A binder for this site on rat cyclin-dependent kinase 4 inhibitor B has a mixed surface to cover. The target's greasy Phe, Met and Val side chains sit among charged groups and exposed loop backbone, so burying one kind of atom risks leaving another without a polar partner.

The target sequence is: MLGGGSDAGLATAAARGQVETVRQLLEAGADPNAVNRFGRRPIQVMMMGSAQVAELLLLHGAEPNCADPATLTRPVHDAAREGFLDTLMVLHKAGARLDVCDAWGRLPVDLAEEQGHRDIARYLHAATGD

The starting design, a 65-residue minibinder with two helices at the interface, is: MSERYKQLVRLAEYYIEDIDFGIEAIKDGSVSENVKKGGKKRFKFRSQDLAEALKLIIEEIKKEQ

This is the structural model for those sequences.
């Protein structure tokens, strides 16, 4: 598993969901906010099903509120749309805002409801004060 | 080409790479179930996102005609 991937930077390891590779790079001093060749940070490109990757990045200082410059999507929008409550909770506990819209005027809760993610919608309604 | 065009092309290239990571995760029999699930979601949503980005790119190209 670990030996089957390329010698990728932190953003690539995050995008692949490679928890141990992410841990090793961060412990070796990799910058959790370093942009990849597309100008996106590891927390933006990570495989959203890997809440542990989010935890590691945030522990080492990743910015949870970074917005895509073209779409204004933030990590919480992707976690909500894709249906990963654990990742969403990790982001929220680290200070991610839940009350911000993407470029289409959609909140994370709007994306969760559109996709039928009832557990996420329930969490987001409770967290934003009803 | 405009700055908007350059931004959209860069966005489309990013989406293509995410689709490739999604396909990789789906095909790799050794990855965890949550990585495979993530790959399926990434493929689904980034494909939709790419289609929209390409539409916008085509519109920008037509403005240069």
């Amino acid at each position: 598993m670990l030996g089957g991937g390329s010698d990728a930077g932190l953003a690539t390891a995050a995008a692949r969901g490679q928890v141990e590779t992410v841990r090793q790079l961060l412990e070796a001093g990799a910058d959790p906010n370093a942009v990849n060749r597309f100008g996106r940070r590891p927390i933006q490109v990570m495989m959203m099903g890997s809440a542990q990757v989010a935890e590691l990045l945030l522990l080492h200082g990743a910015e949870p509120n970074c917005a895509d410059p073209a779409t204004l999507t933030r990590p919480v929008h992707d976690a909500a749309r894709e249906g990963f409550l654990d990742t969403l909770m990790v982001l929220h506990k680290a200070g991610a805002r839940l009350d911000v819209c993407d470029a289409w005027g959609r909140l994370p809760v709007d994306l969760a409801e559109e996709q039928g993610h009832r557990d996420i919608a329930r969490y987001l309604h409770a967290a934003t004060g009803d | 080409m405009s700055e908007r065009y350059k931004q959209l092309v860069r966005l489309a290239e990013y989406y293509i790479e995410d689709i490739d990571f999604g396909i990789e995760a789906i095909k790799d029999g050794s990855v965890s179930e949550n990585v495979k699930k993530g790959g399926k979601k990434r493929f689904k949503f980034r494909s939709q996102d790419l289609a929209e980005a390409l539409k916008l790119i085509i519109e920008e190209i037509k403005k240069e005609q």

All structures here are generated by a model, and all effects on binding are computed from them rather than measured. Each mutant is built on the running best and compared with it. Residues belong to the binder unless marked as the target's.

## K37L+R42K

Does binding survive K37L+R42K intact? Yes, it is predicted to, and the starting design remains the running best. On helix 2, Leu37 rests against target Phe84 as lysine does. Lys42 keeps arginine's hydrogen bond to the target's Val45 backbone, but trades its bonds with target Met46 and Glu82 for contact with target Ala15 and Met47.

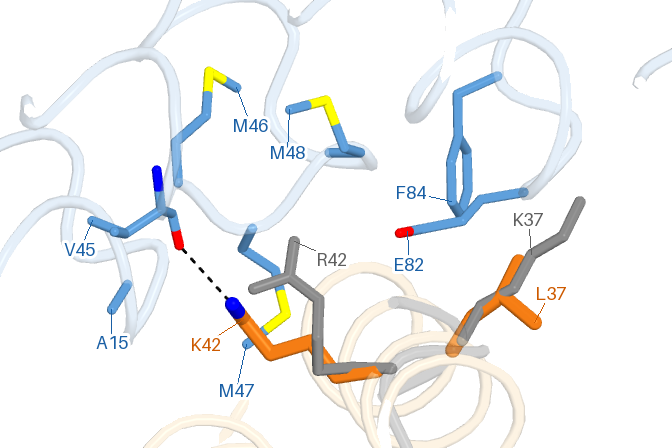
R42K and K37L near target Ala15, Val45, Met47, Glu82 and Phe84, with old side chains gray, new ones orange and target residues blue. These views use one predicted model apiece and draw its polar contacts as dashes; the text counts only contacts that most of the models share.

## Y15L+F45Y

Is Y15L+F45Y a better binder than the running best? No, it is predicted to bind worse. Tyr45 keeps phenylalanine's packing and adds a hydrogen bond to target Gln115. On helix 1, Leu15 loses tyrosine's light touch on target Thr71, while neighboring Tyr14 leaves target Val45 for target Asp68. The cost may lie in this rearrangement.

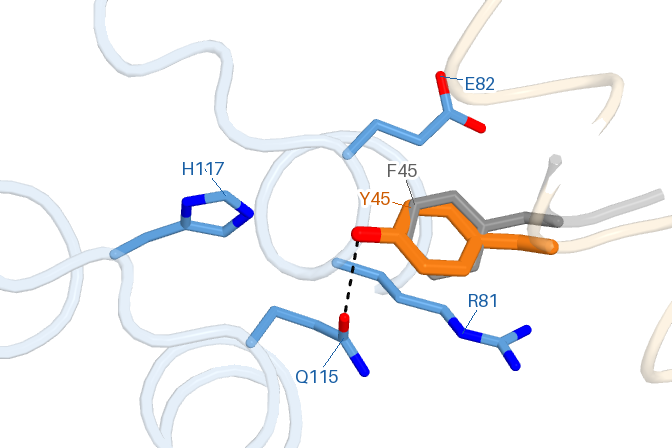
F45Y beside target Arg81, Glu82 and Gln115.

## Y14Q+S30K

If we swap in Y14Q+S30K, does the binder hold on any differently? Not really, the model predicts. Gln14 stays against target Phe38 and Arg40, exchanging the ring's contact with target Val45 for a hydrogen bond to target Asp68. A polar group can apparently stand in here. Loop position 30 has no lasting contact either way.

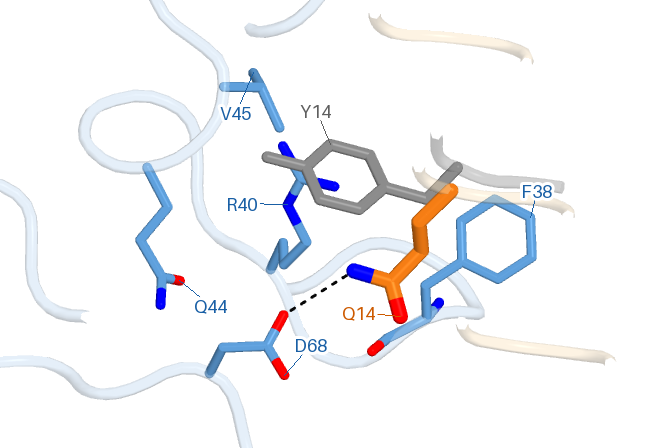
Y14Q among target Phe38, Arg40, Val45 and Asp68.

## N34R+K41N

Would the binder bind better or worse after N34R+K41N? Neither, it is expected to be similar. On helix 2, Arg34 retains the hydrogen bond to the target's Gly49 backbone, reaches target Phe84 and forms a salt bridge with target Asp86. The shorter Asn41 bonds to the target's Glu82 backbone but lets go of that same Phe84. Extra polar contacts bring no net gain.

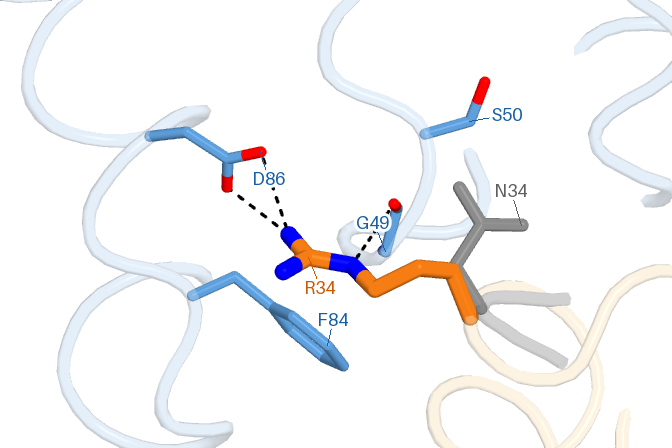
N34R near target Gly49, Phe84 and Asp86.

## Q7Y+R10M

Is binding lost with Q7Y+R10M? Yes, predicted binding declines. On helix 1, Gln7 and Arg10 hydrogen-bond to the target backbone at Pro69 and Phe38. Their replacements still lie against target Ala70 and Phe38 but make neither bond, which plausibly explains the drop.

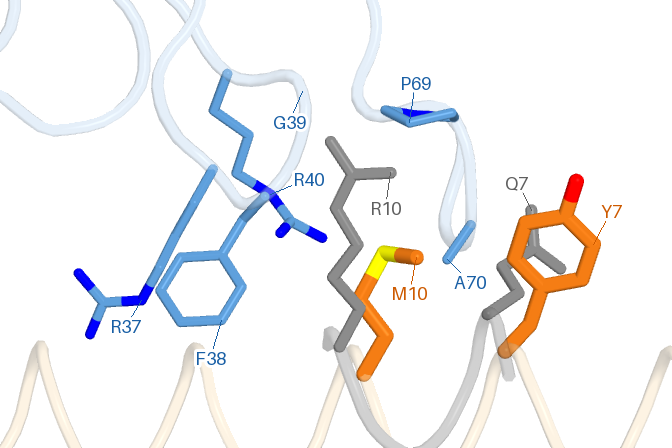
Q7Y and R10M beside target Phe38, Pro69 and Ala70.

## V35E+K44S

How does V35E+K44S change binding? It erodes it in the model. Val35 only brushes the target around Gly17 and Met47, whereas Glu35 hydrogen-bonds to target Ser50. Ser44 loses lysine's faint contact with target Gln115, and Arg42 loses its bond to target Val45. One new hydrogen bond may not repay the cost of drawing a carboxylate out of water.

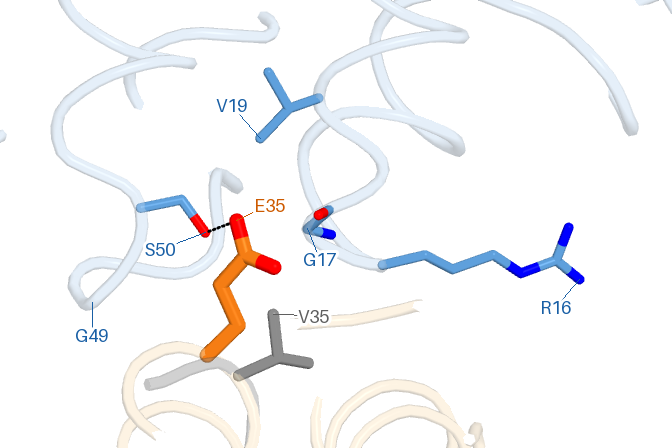
V35E near target Arg16, Gly17 and Ser50.

## R4F+F45Y

Does binding survive R4F+F45Y intact? Yes, predicted binding holds level. Position 4 stays clear of the target, and Tyr45 adds hydrogen bonds to the target's Gln115 and Arg81 backbone. Since F45Y is tolerated here, Y15L becomes the likelier cause of the earlier decline.

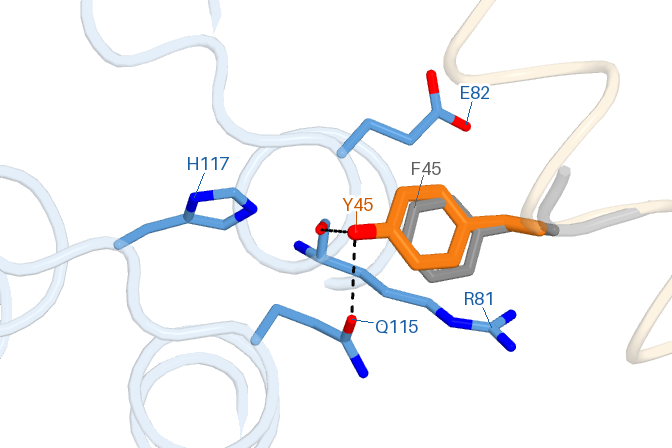
F45Y with target Arg81, Glu82, Gln115 and His117.

## L11W+Y14L

Does L11W+Y14L beat the running best? No, its computed binding is worse. Trp11 extends leucine's contact with target Thr71 to target Ala70 and Trp104. Leu14, however, misses target Val45, and Glu17 loses its salt bridge to target Arg37. The bulky indole may disturb helix 1, or leucine may be a poor neighbor for the target's charged Arg40.

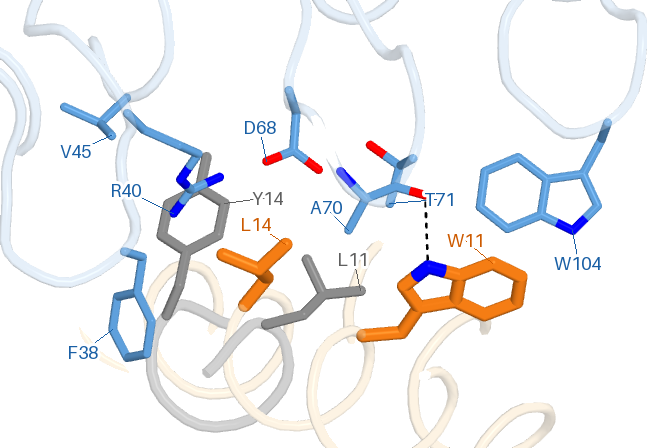
L11W and Y14L among target Phe38, Arg40, Ala70, Thr71 and Trp104.

## E17V+R42I

If we swap in E17V+R42I, does the grip change? Not really, according to the prediction. Val17 keeps contact with target Phe38 and drops the salt bridge to target Arg37, which Glu13 picks up. Ile42 replaces arginine's polar bonds with packing against target Met47. A neighboring acid and a greasy contact seem to cover the losses.

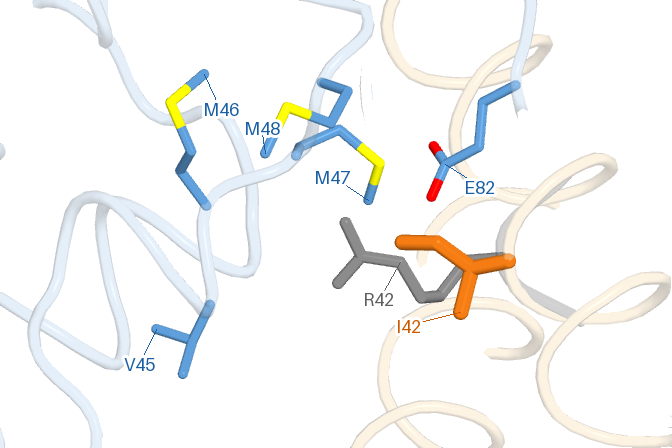
R42I near target Val45, Met46, Met47 and Glu82.

## K37F+R42Y

Would binding be better or worse after K37F+R42Y? Far worse, the model predicts. Tyr42 loses all of arginine's contacts, Phe37 sits at target Met47 instead of target Phe84, and the whole binder shifts. Both positions accept non-aromatic replacements, so rigid rings probably fit badly, though the blame cannot be divided between them.

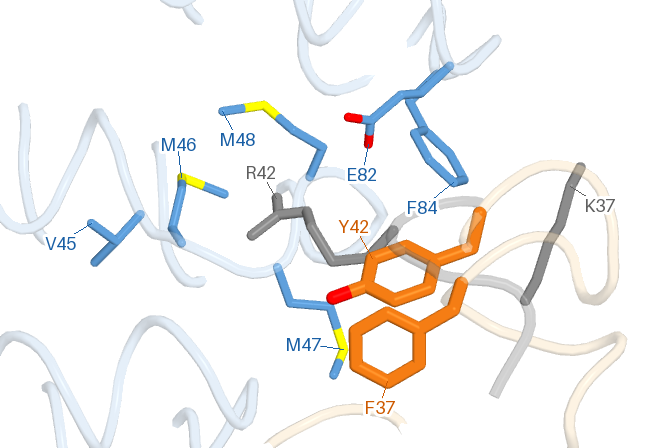
K37F and R42Y near target Val45, Met47, Glu82 and Phe84.

## V35I+R42K

Is binding lost with V35I+R42K? No, a slight gain is predicted, and this mutant becomes the running best. One carbon larger than valine, Ile35 turns glancing contacts with target Gly17 and Met47 into real packing. Lys42 again meets target Ala15, Val45 and Met47. R42K gives no gain alongside K37L, which hints that isoleucine helps without proving it.

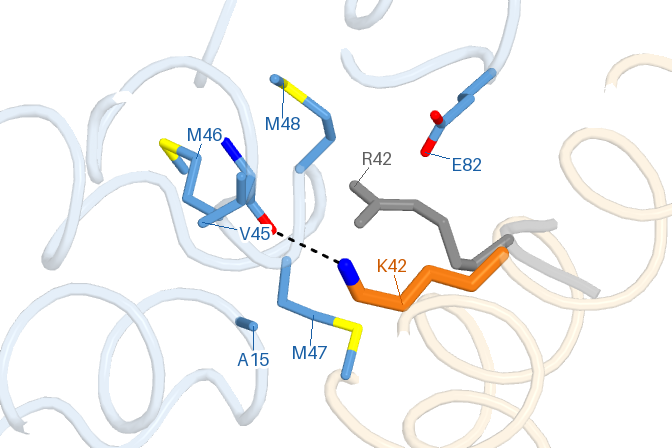
R42K among target Ala15, Val45, Met47 and Glu82.

## F21N+N34Q

What does F21N+N34Q do to binding? It leaves predicted binding as is, and neither substitution is kept. On helix 1, Asn21 gives up the ring's contact with target Thr12 but hydrogen-bonds to target Arg16, which loses its salt bridge with binder Glu24. Gln34 preserves the bond to target Gly49. The trades appear to cancel.

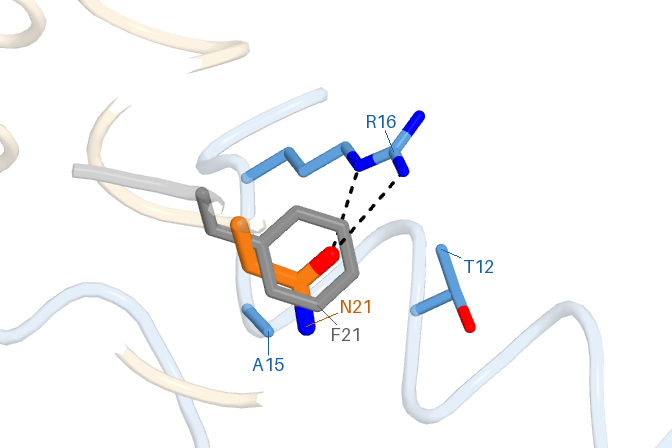
F21N beside target Thr12, Ala15 and Arg16.

## Q7M+Y14S

Does binding survive Q7M+Y14S? Yes, and it is predicted to improve, so both substitutions join the running best. Met7 lies against target Pro69 and Ala70, which Gln7 by now only grazes. Ser14 loses target Val45, keeps target Phe38 and hydrogen-bonds to target Arg40. Tyr15 now engages target Arg40 and Asp68, perhaps using room freed by its smaller neighbor.

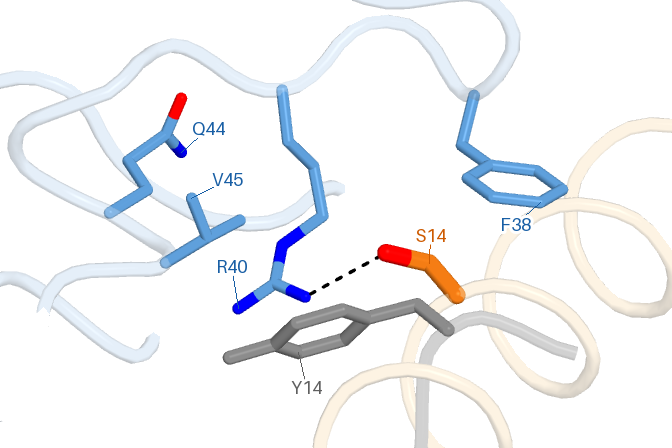
Y14S near target Phe38, Arg40 and Val45.

## S47T+A53V

Is S47T+A53V a better binder than the running best? Yes, in the model it is, and both substitutions carry forward. On helix 2, position 47 has no stable target contact before or after, and Val53 only just reaches target Thr71, which alanine does not. These contacts do not explain the gain, although Tyr15 and Ile35 pick up packing against target Thr71 and Met47, respectively.

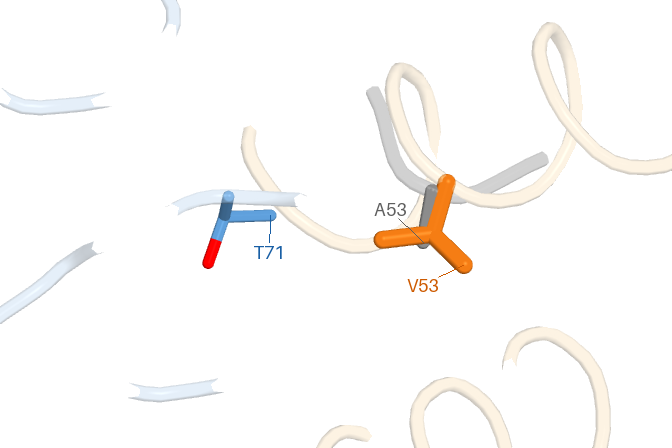
A53V beside target Thr71.

## Y15F+N34R

If we swap in Y15F+N34R, does the binder hold on differently? Not really; predicted binding is similar, and the running best stands. Without its hydroxyl, Phe15 loses hydrogen bonds to target Asp68 and Thr71, though the ring still meets target Arg40 and Thr71. Arg34 replaces asparagine's marginal contacts with bonds to target Gly49 and Asp86, possibly offsetting the loss.

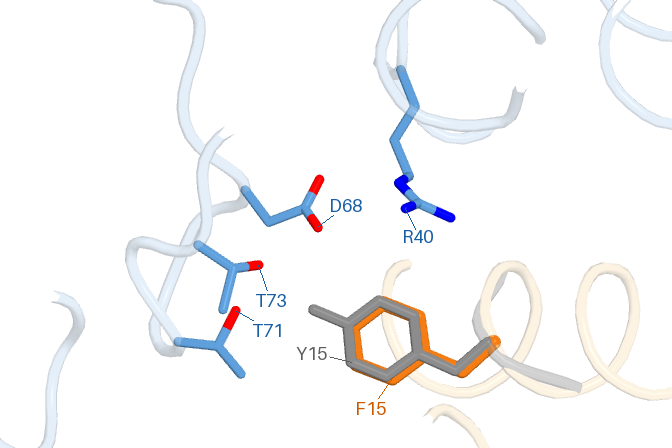
Y15F among target Arg40, Asp68 and Thr71.

## S14M+N34Q

Would the binder bind better or worse after S14M+N34Q? Worse, by prediction. Met14 touches target Phe38 and Arg40 but lacks serine's hydrogen bond, and Tyr15 loses its packing against that arginine. Gln34 bonds to the target's Gly49 backbone. Because N34Q is tolerated in an earlier mutant, methionine is the likelier culprit.

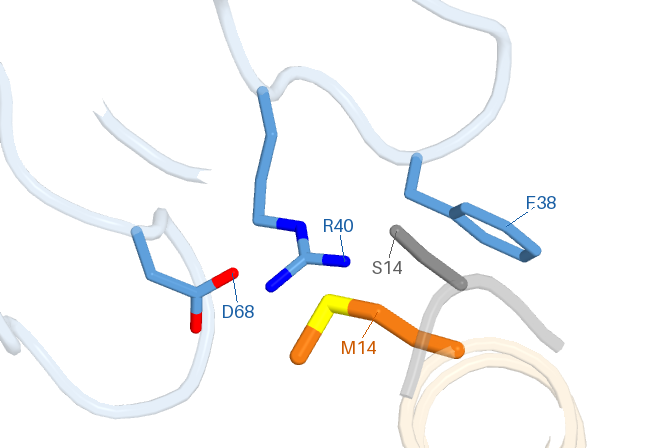
S14M beside target Phe38, Arg40 and Asp68.

## M7V+D18W

Is binding lost with M7V+D18W? Yes, computed binding declines. The shorter Val7 hardly reaches the target loop that methionine covers. Trp18 contacts target Arg40 and Val45 but sacrifices aspartate's salt bridge to the arginine, and Tyr15 loses its bond to target Asp68. Lost reach, lost charge pairing or both may be responsible.

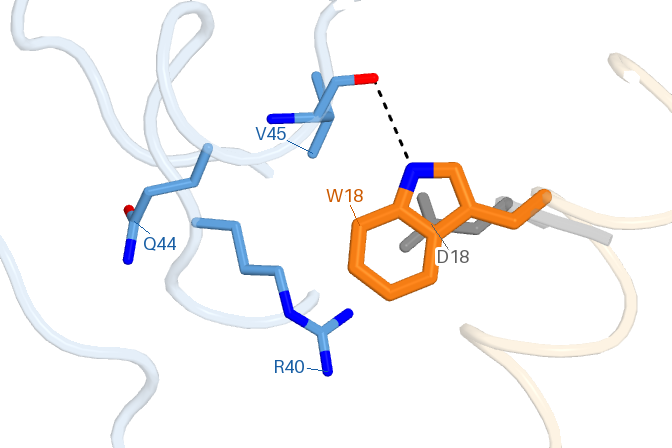
D18W near target Arg40, Gln44 and Val45.

## What this target wants

The overall best design carries Q7M+Y14S+V35I+R42K+S47T+A53V. It is predicted to bind far better than the start, with a confidently modelled interface.

Its sequence is: MSERYKMLVRLAESYIEDIDFGIEAIKDGSVSENIKKGGKKKFKFRTQDLAEVLKLIIEEIKKEQ

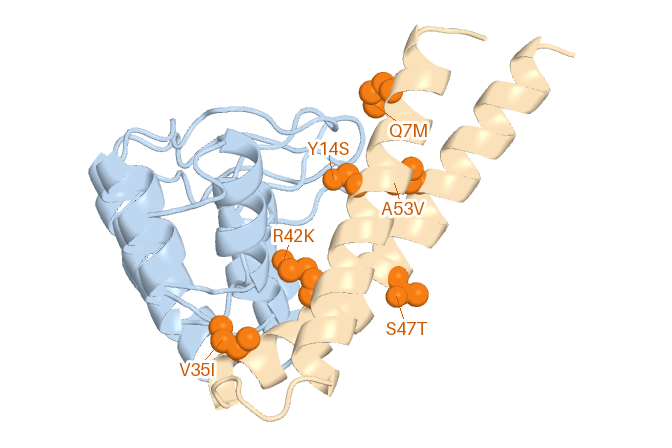
The final complex, with the target pale blue, the binder pale orange and side chains that differ from the start as orange spheres.

On helix 1, the predictions favor a long, flexible, nonpolar residue at 7 against target Pro69 and Ala70. They also favor a small polar residue at 14 beside an aromatic one at 15, together covering target Phe38, Arg40 and Asp68. Acids at 17, 18 and 24 pair with target Arg37, Arg40 and Arg16, although the bridges from 17 and 24 appear replaceable.

On helix 2, they favor a branched hydrophobic residue at 35 against target Met47, and a non-aromatic one such as lysine at 42. An aromatic ring at 45 lies across target Arg81, Glu82 and Gln115, while Arg46 and Asp49 pair with target Asp78 and Arg81. Thr47 and Val53 are favored together, for reasons that remain unclear.

Because the substitutions come in pairs, individual warnings are inferences. The predictions lean against greasy aliphatic residues at 14, removing the ring at 15, an acid at 35 and shortening 7 while enlarging 18. Above all, they disfavor aromatic rings at 37 and 42 together.